# Substitutions in a minibinder against Arabidopsis At4g17990

The starting design is a 64-residue minibinder with three helices and a C-terminal tail, modelled against the UPF0725 protein At4g17990 from Arabidopsis thaliana. All structures are predicted, and binding outcomes are computed from them rather than measured.

Target sequence: MEDDEKCREFWSRVAESQGFDVEHLMDDKPKSCLLDYQNSDFDTEVFLNAKLGIHKYNMLQGTNLQLSCIEKCNSRITTVCIGYYITLVAKDPSAGGSLVTFQTKVVHEDYSKINTLTVYLARLKSQPPPDEEIGGAKTGLGSSILGTCIHPCKSVSSKSVETEENVKQPNERLKARNAVFYIRYRYYPNKGRAPKGNGHKPPRDRIAIIKRTMDIQGLLTLEFDTRYAKTLL

Starting design: MTILIELLYFKLVFNLDPPTLKRFARRMQKRRLRRRGVDEEEIEEEAEEFEEEVEEVMEDVEIE

Computed backbone of the complex, before any changes:
Amino acid sequence: MEDDEKCREFWSRVAESQGFDVEHLMDDKPKSCLLDYQNSDFDTEVFLNAKLGIHKYNMLQGTNLQLSCIEKCNSRITTVCIGYYITLVAKDPSAGGSLVTFQTKVVHEDYSKINTLTVYLARLKSQPPPDEEIGGAKTGLGSSILGTCIHPCKSVSSKSVETEENVKQPNERLKARNAVFYIRYRYYPNKGRAPKGNGHKPPRDRIAIIKRTMDIQGLLTLEFDTRYAKTLL
Amino acid sequence: MTILIELLYFKLVFNLDPPTLKRFARRMQKRRLRRRGVDEEEIEEEAEEFEEEVEEVMEDVEIE
């Protein structure tokens, strides 16, 4: 029997709304299609991803939209990827606090020592983004089901990041589209479980390295690199 | 810990306050542990430890 065919048909129907409107499909969802739907009591990650999508939009458009509430979310889970499709309401302070419906797609990839968050879509619901018309949204959908892998933005972003590292002040780095953040923090080994006899290890200073890149096509990526979170010598 | 480093970024960029960071740390750690199949009793213990770790780390954060 064609369980794979049922799953392909399900994903095809999900794609009709570019992944955002799945509520009406949930009663007929095949078990093999790993998709979660929420319309209340949202996970913390949904809230952070919503703010990140809005942040990307504000950086590109020069606006100051603020998250008002999350309307709904669906997520797609594999062993190493989680994709979030979030519909939310944002407030525009410069337009008298008017409310707009906003959509964002954020993909998390976990590669053991490097985690990435990529904002693929951030737009007002009633307006198609310019890049989407050019980018052939239908072809991108097939890749989204399996998650994006390996290479394409990372190589270009690394080159851009070295240039951005010379941006002057830390506060200016917070505003830059391309930046490398070096965050010093104190690490407390086994804080809640320190053994009585030899739990005297002192806390250590560590540096977290976070790379933010915005490529030519407006794709925002955050790389959280734990390989270099080591004690300063 | 990847969650800690993500929260460092979000604290700086979104100006999250300490009670919010504690709540986020606990919830995010629980979700991660459940995905890995960790037992619910262990999840509660490990999430509480992580929450305390995050609280202490966030008191002494500097941007280079």

The binder's first helix lies across target strands bearing Ile183, Tyr185, Ile210 and Phe224. Its second helix meets the target around Thr44 and Leu48, its third reaches target Tyr188, and its tail pairs with the backbone of target Tyr182 and Arg184. Each step modifies the best design so far.

## Step 1: Phe14→Tyr and Glu52→Tyr

Binder Phe14, in helix 1, rests against target Lys51 and His55, while Glu52 in helix 3 has no steady partner. Computed binding is essentially unchanged, and neither substitution is kept. Tyr14 adds a hydrogen bond to target His55, but lost backbone bonds in the tail may offset it.

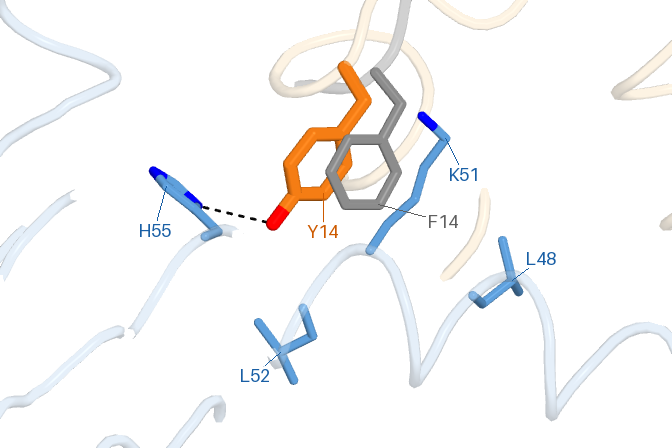
Phe14→Tyr, with the old side chain gray, the new one orange, and target Leu48, Lys51, Leu52 and His55 blue. The close-ups each come from a single predicted structure, whose polar contacts are dashed; the discussion ignores those that don't recur across predictions.

## Step 2: Val57→Glu

In helix 3, binder Val57 touches target Tyr185 and Tyr188. The modelled interface deteriorates, so valine stays. Glu57 bonds to the backbone of target Arg186 but leaves Tyr188, suggesting that this aromatic patch prefers a nonpolar neighbor.

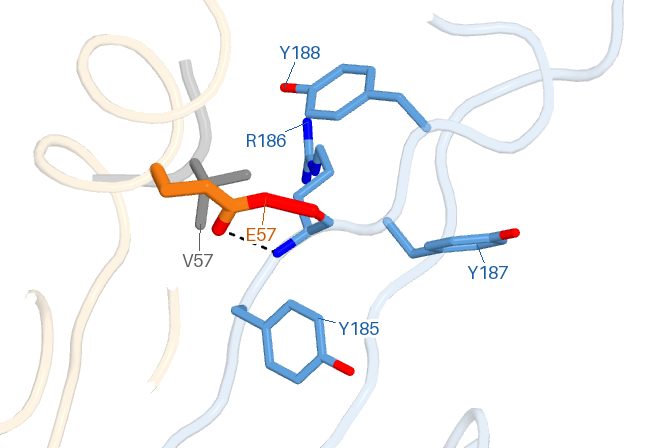
Val57→Glu beside target Tyr185, Arg186 and Tyr188.

## Step 3: Glu62→Trp

Glu62, in the binder's tail, holds target Arg184 through a backbone hydrogen bond and a salt bridge. Predicted binding holds level, and the substitution is set aside. Tryptophan keeps the backbone bond and lies against target Glu165 and Arg184, perhaps compensating for the missing charge pair.

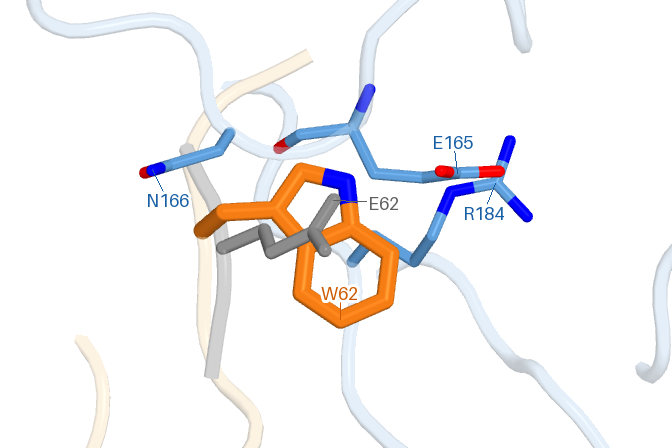
Glu62→Trp with target Glu165, Asn166 and Arg184.

## Step 4: Glu64→Val

The binder's last residue, Glu64, touches target Tyr182 and pairs with its backbone. Computed binding goes up, and Val64 is carried forward. It retains both interactions and adds a hydrogen bond from its backbone to target Arg173. Valine favors extended conformations, which may suit pairing with a strand.

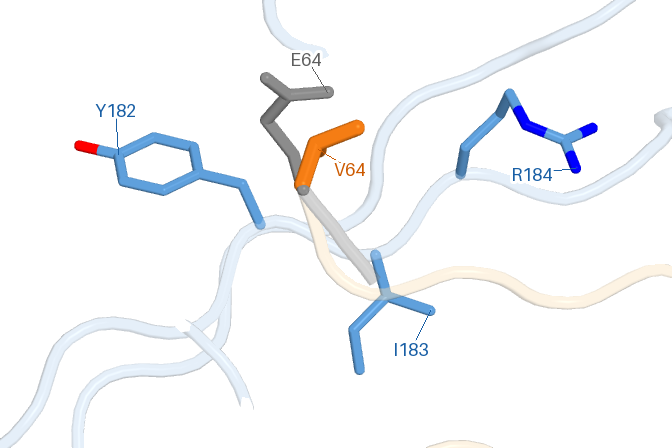
Glu64→Val alongside target Tyr182, Ile183 and Arg184.

## Step 5: Arg27→Glu

Binder Arg27, in helix 2, hydrogen-bonds to the backbone of target Phe42. Reversing its charge makes little predicted difference, and arginine remains. Glu27 bonds to target Thr44 instead, so one polar contact apparently replaces another.

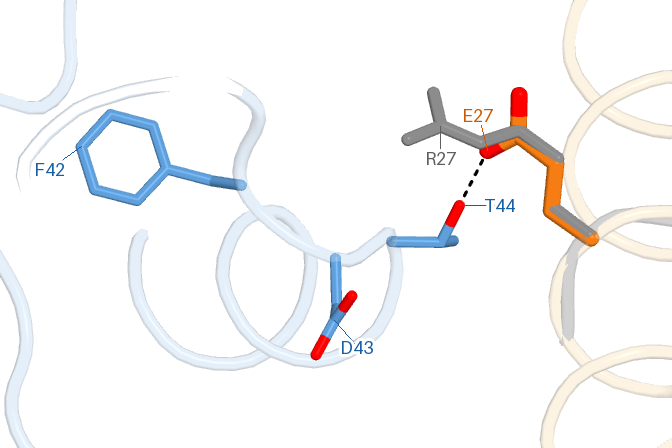
Arg27→Glu near target Phe42, Asp43 and Thr44.

## Step 6: Arg27→Leu

The same arginine, bonded to target Phe42, now becomes leucine. This is expected to hurt binding and is dropped. Leu27 only grazes target Thr44, and its side chain cannot form hydrogen bonds, which probably explains the difference from glutamate.

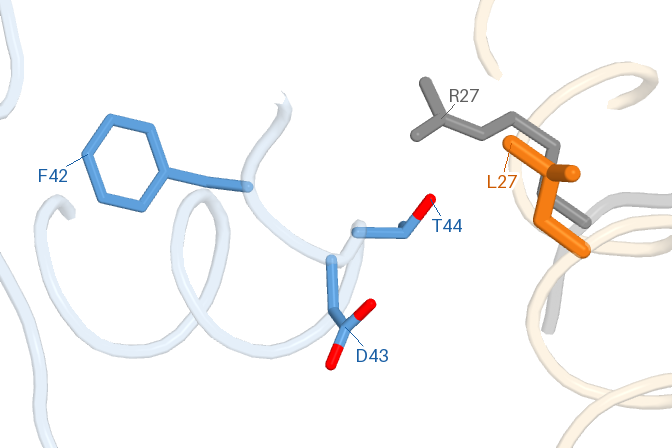
Arg27→Leu near target Phe42, Asp43 and Thr44.

## Step 7: Phe24→Ala

Binder Phe24, in helix 2, covers target Thr44, Phe47 and Leu48. The modelled interface fares about the same, and alanine is not adopted. Ala24 reaches only Thr44, while binder Leu16 gains contact with target Lys51. The ring may contribute less than its contacts suggest.

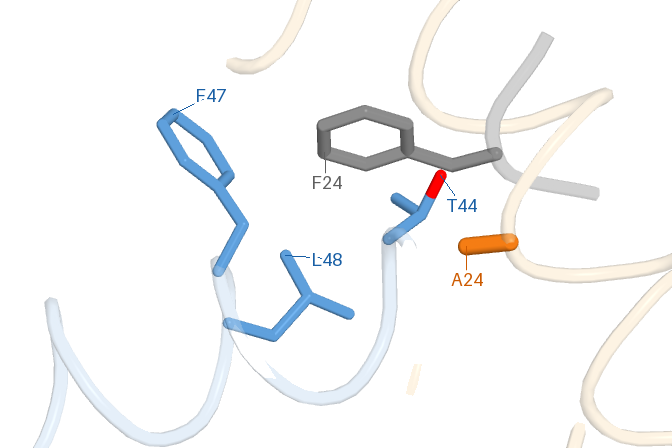
Phe24→Ala facing target Thr44, Phe47 and Leu48.

## Step 8: Arg31→Leu

Further along helix 2, binder Arg31 forms a salt bridge with target Asp43. With leucine, computed binding goes down, so arginine is retained. Leu31 still touches Asp43 but cannot pair with its charge, the likely cost on this acidic patch.

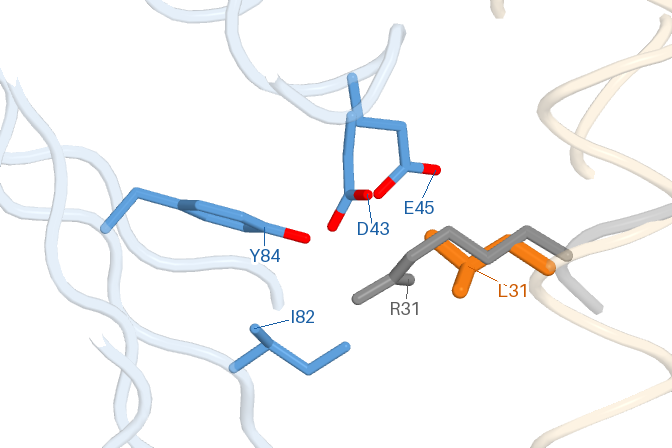
Arg31→Leu with target Asp43, Glu45 and Tyr84.

## Step 9: Val13→Ser

Binder Val13, in helix 1, only brushes target His55, Leu174 and Arg212. The modelled interface deteriorates sharply, and serine is discarded. Ser13 keeps a faint contact with Leu174, while binder Leu4, Tyr9 and Phe24 lose contacts elsewhere. Valine's light contacts hardly explain so large an effect, though a small polar residue might unsettle the helix.

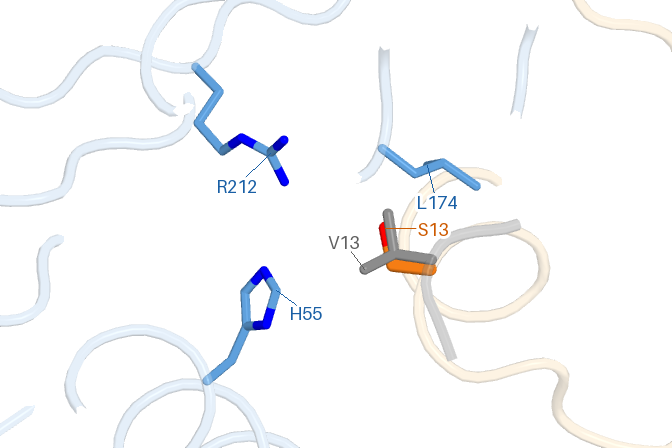
Val13→Ser among target His55, Leu174 and Arg212.

## Step 10: Ile5→Thr and Arg35→Ile

Binder Ile5, in helix 1, sits against target Ala208, Ile210, Phe224 and Thr226, whereas Arg35 in binder helix 2 has no lasting target contact. Together the substitutions are expected to help slightly, and both are kept. Thr5 retains target Ile210 and Phe224, Ile35 stays unengaged, and binder Phe14 picks up target Leu52. These contacts do not clearly explain the gain, and neither substitution can be credited alone.

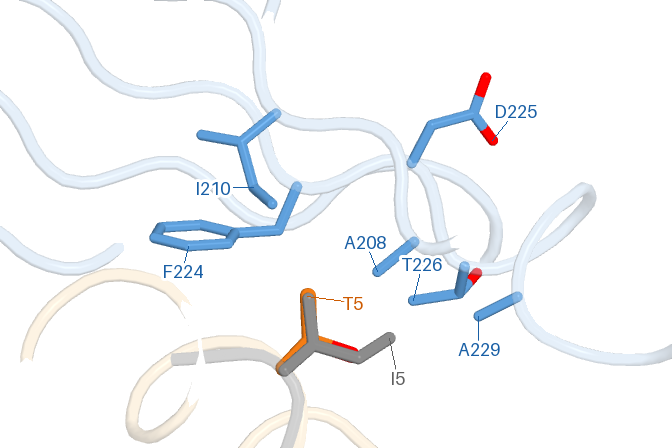
Ile5→Thr beside target Ala208, Ile210, Phe224 and Thr226.

## Step 11: Val13→Met and Ile63→Leu

Binder Val13 now rests on target His55, and the tail's Ile63 touches target Pro170 and Leu174. Computed binding scarcely moves, so the pair is left behind. Met13 adds target Leu174 and Leu63 adds target Phe181, but binder Thr2 loses target Asn115. Taken with the serine result, this suggests that position 13 tolerates extra size if it stays hydrophobic.

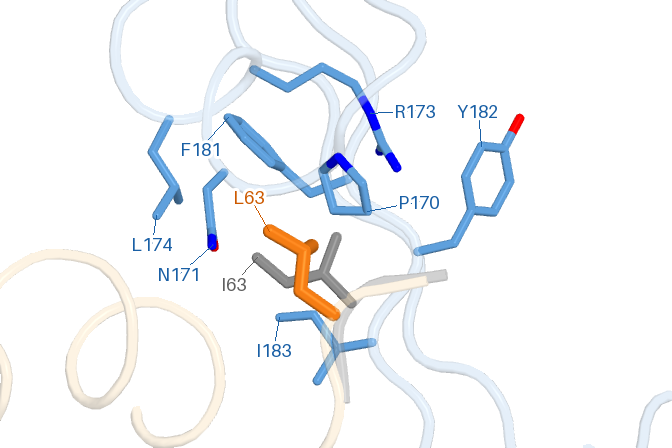
Ile63→Leu with target Pro170, Leu174 and Phe181.

## Step 12: Arg27→Asn

Binder Arg27, still bonded to the backbone of target Phe42, becomes a shorter, neutral residue. The predicted effect is negligible, and arginine stays. Like glutamate, Asn27 bonds to target Thr44, supporting the inference that hydrogen bonding matters here more than charge.

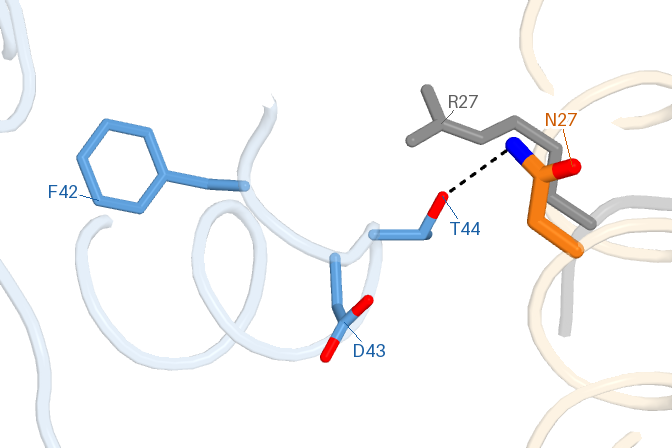
Arg27→Asn near target Phe42, Asp43 and Thr44.

## Step 13: Leu8→Trp and Glu49→Asp

Binder Leu8, in helix 1, nestles against target Ile183 and Tyr185, while Glu49 in binder helix 3 makes no consistent target contact. Computed binding goes down steeply, and both substitutions are dropped. The binder can no longer be placed reliably, so its new contacts are unknown. Crowding by tryptophan is plausible, although aspartate, a poor helix former, could contribute.

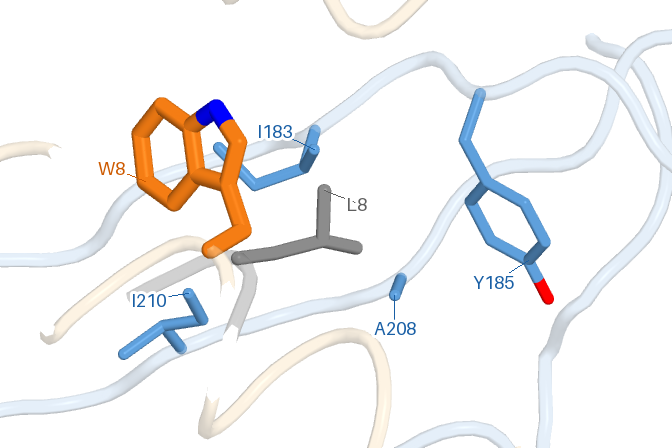
Leu8→Trp with target Ile183, Tyr185, Ala208 and Ile210.

## Step 14: Thr5→Trp

Binder Thr5 contacts target Ile210 and Phe224. The substitution is expected to hurt, and threonine remains. Trp5 hydrogen-bonds to target Tyr185 and spreads over a patch including Ala208 and Thr226, but abandons both of threonine's partners. Helix 2 also loses contacts, suggesting that the bulky ring shifts the binder.

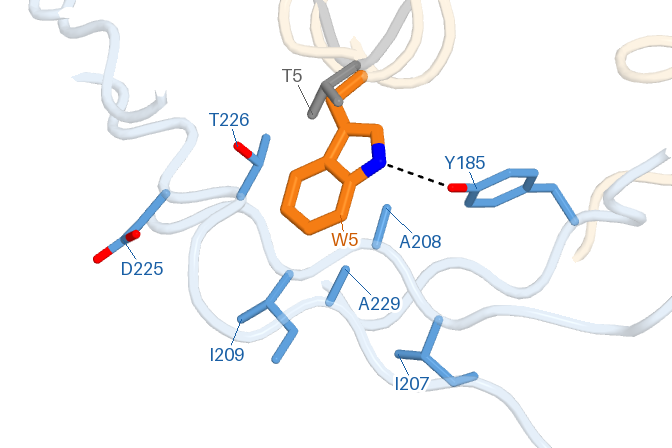
Thr5→Trp among target Tyr185, Ala208, Thr226 and Ala229.

## Step 15: Glu56→Arg

Binder Glu56, in helix 3, leans on target Tyr188. The modelled interface improves slightly, and arginine is kept. Arg56 touches the same tyrosine, so the contacts leave the gain unexplained. A positive charge may simply suit the aromatic ring better.

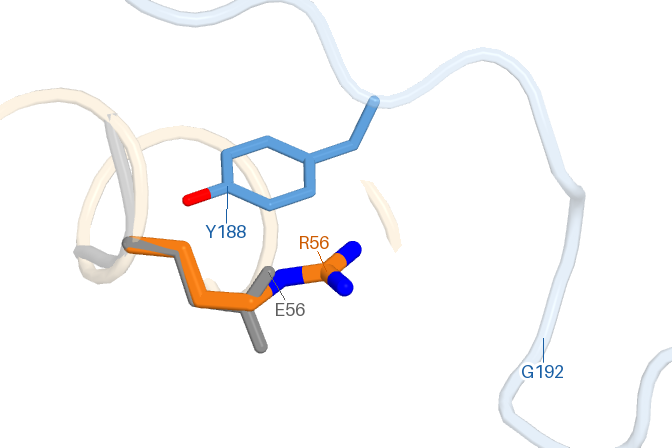
Glu56→Arg beside target Tyr188 and Gly192.

## The resulting design

The best design overall carries Ile5→Thr, Arg35→Ile, Glu56→Arg and Glu64→Val. Its computed binding is far better than the starting design's, and its interface is predicted with confidence.

Final design: MTILTELLYFKLVFNLDPPTLKRFARRMQKRRLRIRGVDEEEIEEEAEEFEEEVERVMEDVEIV

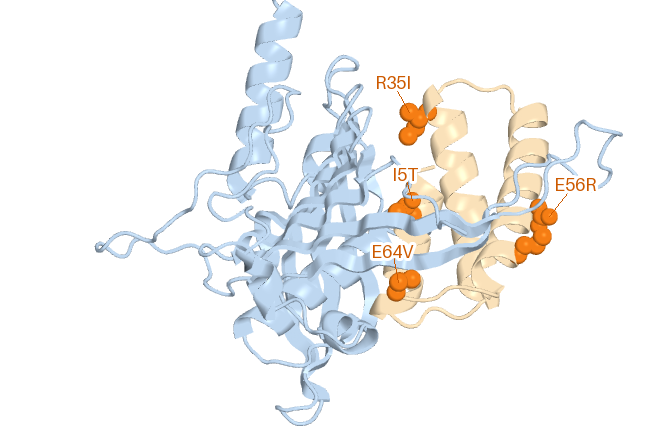
The final complex, with the target pale blue, the binder pale orange and the substituted side chains as orange spheres.

## What the predictions favor

The modelled interface centers on binder helix 1, where Leu4, Leu8, Tyr9 and Leu12 cover the target's hydrophobic strands. The predictions favor a modest side chain at position 5 and a hydrophobic one at 13. In helix 2, they favor a hydrogen-bonding residue at 27 and arginine at 31, facing target Asp43 and Glu45. Binder Arg56 and Val57 suit target Tyr188, and a tail ending in valine suits backbone pairing with target Tyr182.

The predictions disfavor tryptophan at binder position 5 and probably 8, serine at 13, leucine at 27 or 31, and glutamate at 57.